The target is a DUF4154 domain-containing protein from Sphingomonadales. Its binding site is a largely helical surface where nonpolar side chains lie among charged ones. The binder is a 65-residue minibinder.

Target sequence: MRATRLFFALCAVAVSVPSASAGTGRQASEDAVKAAFLPKFVRYIELPASVRPEAGQPFYLCVIGRDPFGQGLDRAAANEIVDGRPIAVRRFANADAAAVTGCHAAYVAGTNAQQTTQILATLRRQPTLTITDSRWGQPRGMIHFAVEGARVRFHIDDAAAAGDGIGISSRLLALAVDVKQRPQ

Starting binder: DRDRRRDFRDLRRFFPDMDDDIVYLLFLAMNPNGKWTRSERADLRRIRRRYYRFRDRYRRRRRAA

In silico complex, binder last:
Amino acid sequence: MRATRLFFALCAVAVSVPSASAGTGRQASEDAVKAAFLPKFVRYIELPASVRPEAGQPFYLCVIGRDPFGQGLDRAAANEIVDGRPIAVRRFANADAAAVTGCHAAYVAGTNAQQTTQILATLRRQPTLTITDSRWGQPRGMIHFAVEGARVRFHIDDAAAAGDGIGISSRLLALAVDVKQRPQ
Amino acid sequence: DRDRRRDFRDLRRFFPDMDDDIVYLLFLAMNPNGKWTRSERADLRRIRRRYYRFRDRYRRRRRAA
């Protein structure tokens, strides 16, 4: 009851908006759930020391390419303080501009699969938690959203995260549809 | 809504040691527009098994350290 009341109070305005849509209402609801997940992913990862936020620096949560979330993501991120730091949402059309910012986490949605793959490759220049979405094609980051029967699910490639020195909490790993295990 | 409150309480009881915000994320992800399907219940059982395996490893590492 206590936790549910707090969460429902924050989402009351958002719920009333999607009910007006016809064929696009399902996508809006899915995107709202994904937007709620993105700031939480930041809370449940551990970045290697080389890229942790400096004193006074926020956690940069970037959206690179397509942005299905709009201001709903900004509102969800504003509810999170992680290790005493806010989450700053940043939006980029391409990976080169995002690389200058130093994204700690990035939702990546190129105009096609090839561009998505290229953005992911560019982001590997430094450790960044990469999040992709089956809505935009097959290329996969470390977390990959999928939808099954109107449910938002995700896959985790923990091996890829480990390769970049990124720790993912066991609490988050437990929620995944499947997990590619990191090497022992 | 009574059904949503019951569904959240059932989910919370199913994961007694998991953080409330993680259980809430799972609740949102499953997005119950009605009763849980057989496939969704199987997924919840799989998640619980994985959660306990991870928790058991964490407890062993803390004792070994």

The binder's second helix lies against target F37, K40, Y44 and L175, and its third runs past target R151, R153 and the stretch from S170 to A176. All structures and changes in binding here are computed, not measured. Edits always refer to binder residues.

## Design 1: D21S+M30R

Predicted affinity falls sharply with D21S+M30R, and the binder can no longer be placed reliably. Binder D21 had a salt bridge to target K40 and a hydrogen bond to Y44, while binder M30 only grazed target R151. Serine gives up the charge, and arginine may repel R151, so either edit could be responsible.

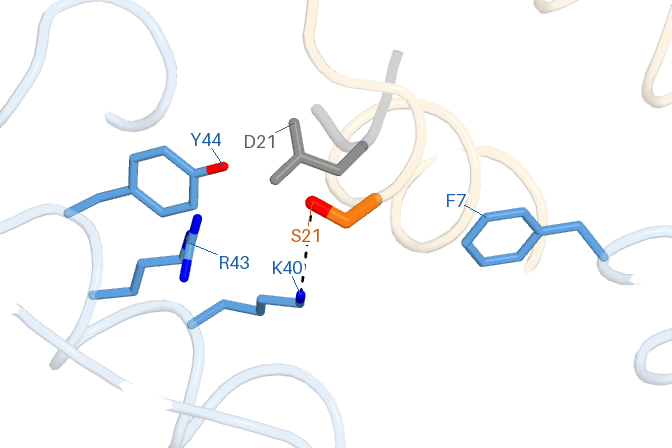
D21S near target K40, R43 and Y44, with the old side chain gray, the new one orange and target residues blue. The close-ups each come from a single predicted structure, whose polar contacts are dashed; the text follows the consensus of the predictions, so the two can differ.

## Design 2: Y24I+R46M

Y24I+R46M is computed to be strongly unfavorable and leaves the binding pose uncertain. Neither residue, in helices 2 and 3 respectively, had a lasting contact with the target, so lost contacts do not explain the result.

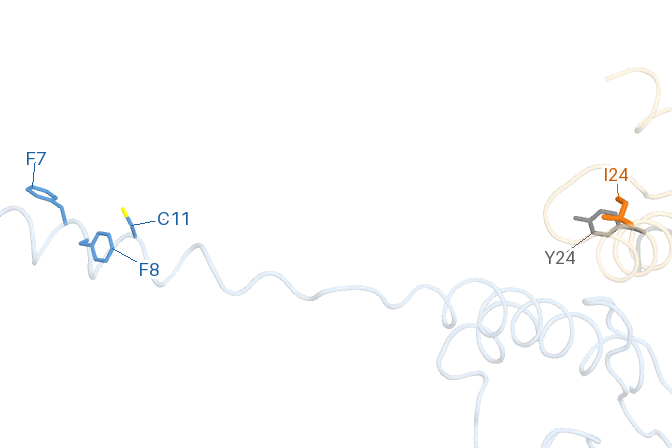
Y24I with target F7, F8 and C11.

## Design 3: D19N+F54M

With D19N+F54M, predicted affinity falls steeply and no dependable pose emerges. Binder D19, in a loop, paired with target R171 and hydrogen-bonded to Y44. Binder F54 rested on target S170, L173 and A174. Asparagine cannot form the salt bridge and methionine lacks the flat ring, and both losses may matter.

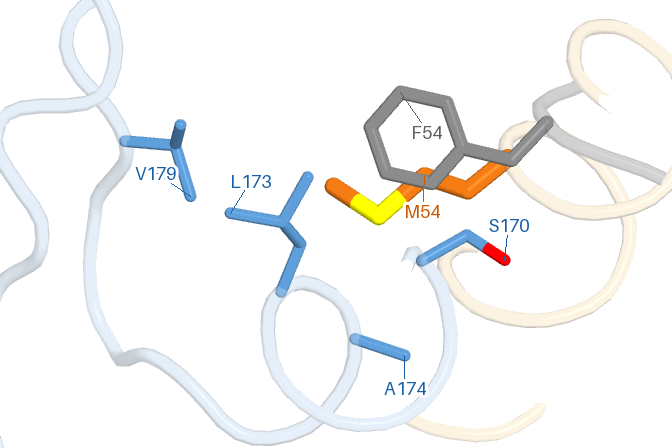
F54M beside target S170, L173, A174 and V179.

## Design 4: R62D+R63F

Predicted affinity rises sharply with R62D+R63F, which becomes the running best. Neither arginine in the binder's tail held the target. Now D62 forms a salt bridge with target R171, while F63 settles against target Y44, I45, E46, I168 and S169 and hydrogen-bonds to S169 through its backbone.

The pose shifts, bringing binder Y51 against target R171 and pairing binder R61 with target D158. An acid facing a base and a ring on a partly nonpolar patch plausibly anchor the tail together.

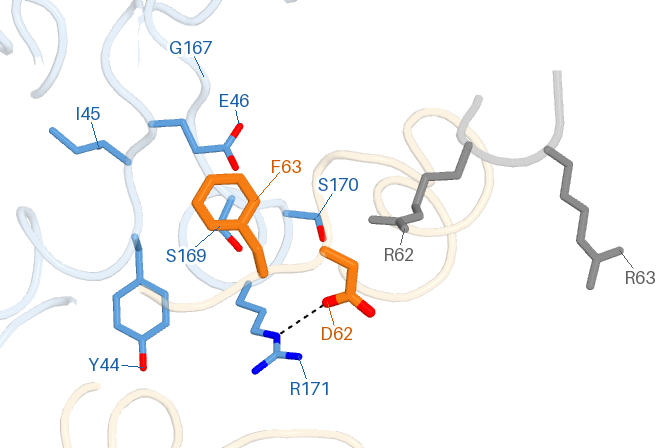
R62D+R63F near target Y44, I45, E46, S169 and R171, with the old binder laid onto the new pose.

## Design 5: D1M+F8Y

D1M+F8Y is computed to be unfavorable relative to the new running best. Both positions, at the N-terminus and in helix 1, stay off the target. Despite some new packing elsewhere, binder E40 loses its salt bridge to target R151, and binder R61 loses hydrogen bonds to target S169 and S170. Any effect appears indirect.

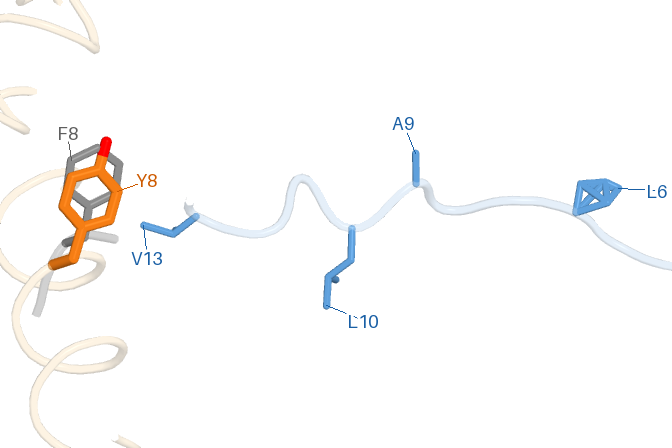
F8Y with target L6, A9, L10 and V13.

## Design 6: D21F+L28Y

D21F+L28Y brings a large fall in predicted affinity, with no trustworthy pose. In the running best, binder D21 pairs with target K40 and R43, although target E80 is also close. Phenylalanine cannot keep those salt bridges. Binder L28 only brushed target V33 and A36, but a bulkier tyrosine could also interfere.

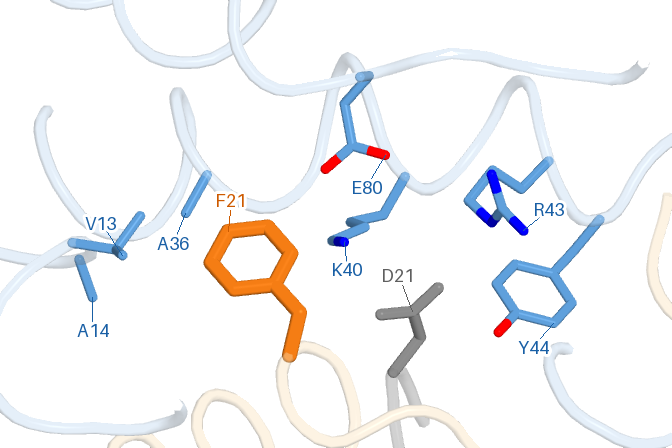
D21F near target K40, R43, Y44 and E80, with the variant laid onto the earlier pose.

## Design 7: R13F+L25K

The pair R13F+L25K is computed to be highly unfavorable, and the complex becomes poorly defined. Binder R13, in helix 1, had no stable contact, whereas binder L25 lay against target F37 and K40. Putting a positive charge between a nonpolar ring and another lysine is a likely cost.

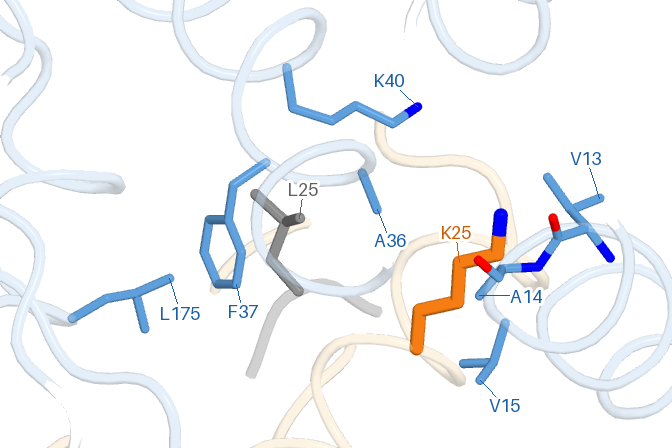
L25K near target F37, K40 and L175, with the variant laid onto the earlier pose.

## Design 8: R13F+L25M

Predicted affinity also falls with R13F+L25M, though less severely. Binder M25 keeps leucine's partners and reaches target F41, Y44, L172 and L175, but the pose shifts, and binder D19 and A29 lose packing against target Y44 and F37, respectively. Binder F13 stays off the target.

Since this design shares R13F with the previous one, methionine evidently suits position 25 better than lysine. Its merit against leucine remains unresolved.

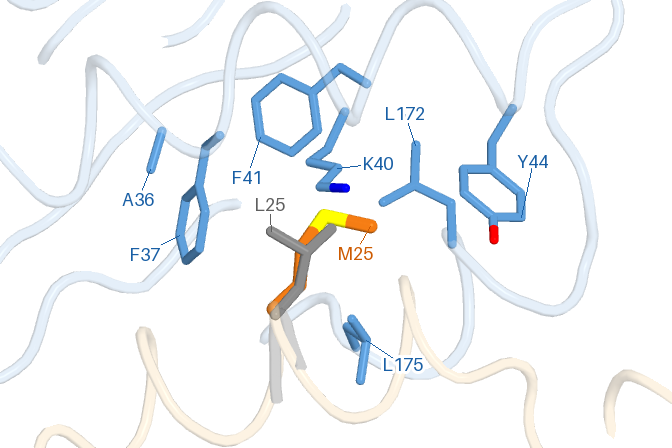
L25M among target F37, K40, F41, Y44, L172 and L175.

## Design 9: M18I+E40R

For M18I+E40R, predicted affinity falls a long way. Binder M18, in a loop, leaned on target R171, and binder E40, in helix 3, formed a salt bridge with target R151. Neither replacement holds the target, and the pose shifts. Reversing the charge opposite R151 may contribute, as may the lost packing around R171.

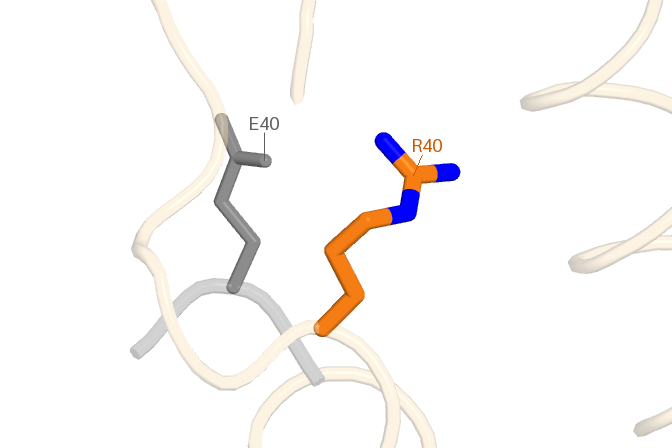
E40R, with the old binder laid onto the new pose and no target residue near enough to draw.

## Design 10: R12V+Y58F

R12V+Y58F is computed to be very unfavorable. Binder position 12 stays clear of the target. In the tail, Y58 only skimmed target Q181, while F58 lies against target S170 and L173. However, binder D21 loses its salt bridge to target R43, and binder R61 its hydrogen bond to the target I168 backbone. These losses may outweigh the new packing.

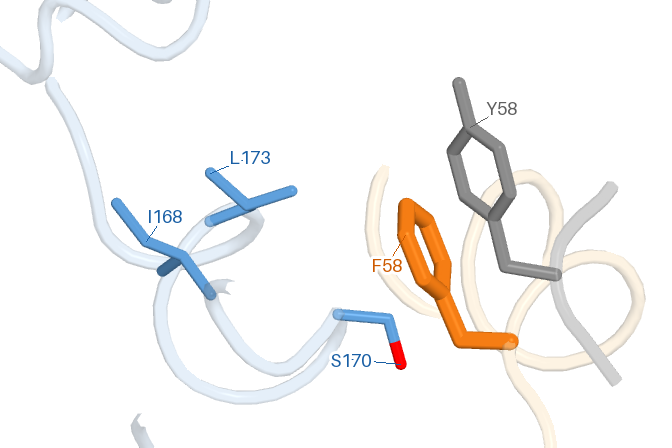
Y58F near target I168, S170 and L173, with the old binder laid onto the new pose.

## Design 11: R6I+D21L

Under R6I+D21L, predicted affinity falls heavily and the pose is again unresolved. Binder R6 had no persistent contact, while leucine removes the charge that paired D21 with target K40 and R43. Serine, phenylalanine and leucine at position 21 all accompany this result, suggesting that the acid matters, although each comes with another edit.

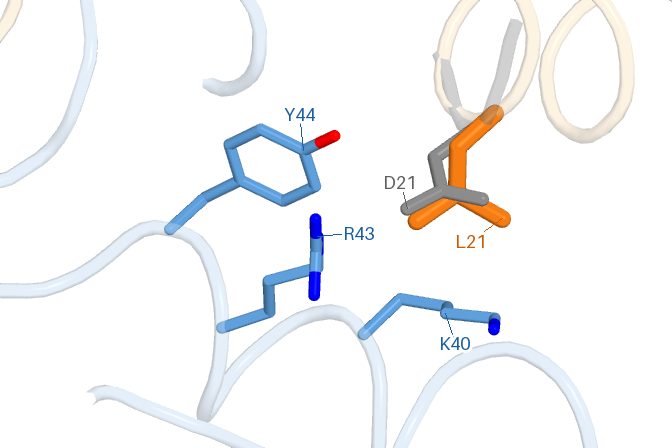
D21L beside target K40, R43 and Y44.

## Design 12: N33R+A65R

N33R+A65R is computed to be favorable and joins the tail edits in the running best. Binder loop position 33 stays off the target. At the C-terminus, R65 keeps alanine's backbone hydrogen bonds to target R43 and adds salt bridges to target E46 and D83. Reaching this acidic pair is the likelier source of the gain, though the edits are not tested separately.

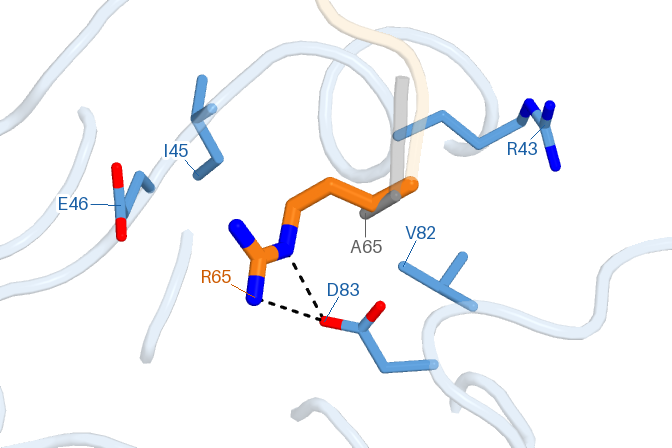
A65R with target R43, I45, E46, V82 and D83.

## Design 13: Y24F+L25M+A29Q

With Y24F+L25M+A29Q, predicted affinity rises, and all these helix 2 edits are carried forward. Binder F24 rests on target K40 as tyrosine did, while M25 extends beyond target F37 and K40 to F41, Y44 and L175. Where binder A29 made only glancing contact, Q29 lies against target F37 and hydrogen-bonds to the V152 backbone.

Fuller packing and the new hydrogen bond may both help. L25M also appears in the unfavorable design 8, so it cannot take the credit alone.

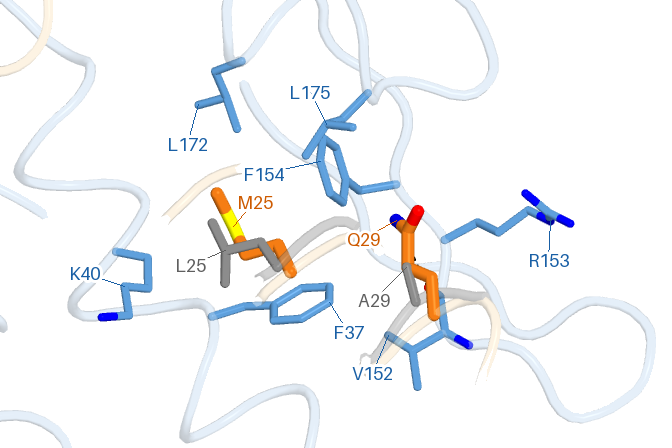
L25M and A29Q near target F37, K40, V152, L172 and L175.

## Design 14: R4E+F8Y+F54Y

Predicted affinity falls with R4E+F8Y+F54Y. Binder positions 4 and 8 remain away from the target. Binder Y54 keeps phenylalanine's contact with target L173 and A174 but loses V179, perhaps because a hydroxyl fits this nonpolar patch poorly. The hydrogen bond from binder Q29 to target V152 also disappears.

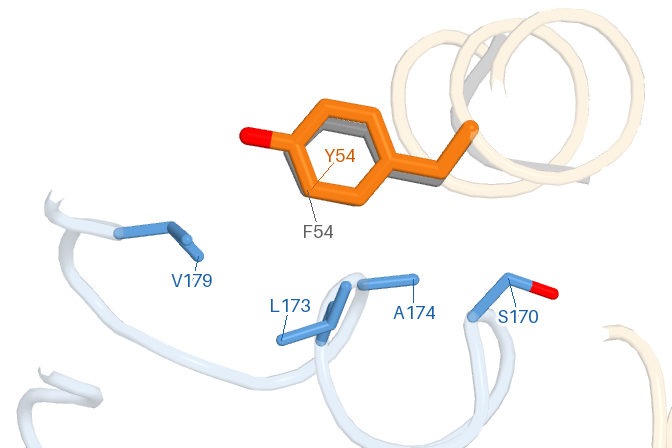
F54Y beside target S170, L173, A174 and V179.

## Design 15: R12K+G34P

R12K+G34P is computed to be markedly unfavorable. Neither position engages the target before or after, and binder M30's lost packing against target R151 hardly explains so large a change. Proline may distort a loop that needs glycine's flexibility.

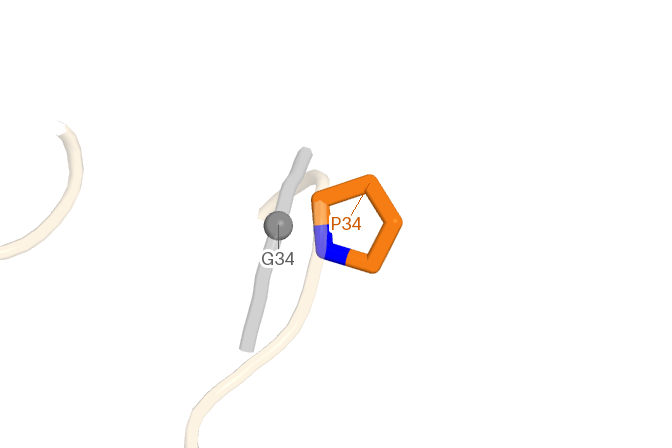
G34P, with no target residue near enough to draw.

## What the target wants

The best design overall is design 13, with predicted affinity far above the start. It carries Y24F+L25M+A29Q+N33R+R62D+R63F+A65R.

Final binder: DRDRRRDFRDLRRFFPDMDDDIVFMLFLQMNPRGKWTRSERADLRRIRRRYYRFRDRYRRRDFAR

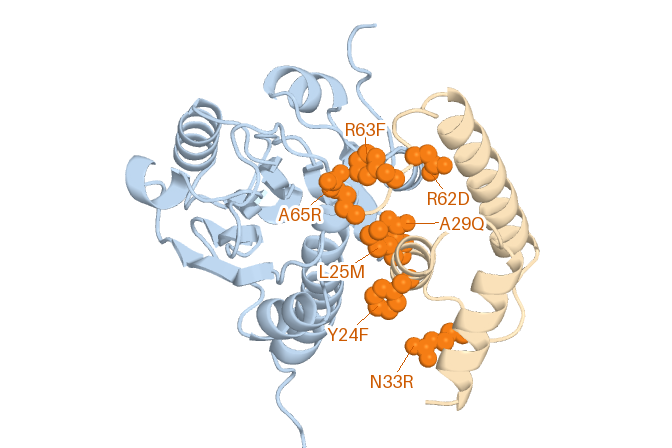
The final complex, with the target pale blue, the binder pale orange and side chains that differ from the start shown as orange spheres.

The predictions favor acids at binder positions 19 and 62 facing target R171, and at 21 facing target K40 and R43. In helix 2, they favor nonpolar side chains at 22, 24, 25 and 28 along the surface around target F37, Y44 and L175, with glutamine at 29 reaching the V152 backbone. Binder F54 covers target L173, A174 and V179. In the tail, they favor a ring at 63 against target Y44, I45 and I168, and arginines at 61 and 65 facing target D158 and the E46 and D83 pair, respectively.

The predictions argue against removing the acid at binder position 19 or 21, placing a positive charge at 25 or 40, replacing F54 with methionine or tyrosine, and putting proline at 34. Because edits come in groups, these preferences are inferences. Even positions that never touch the target are not necessarily free to change.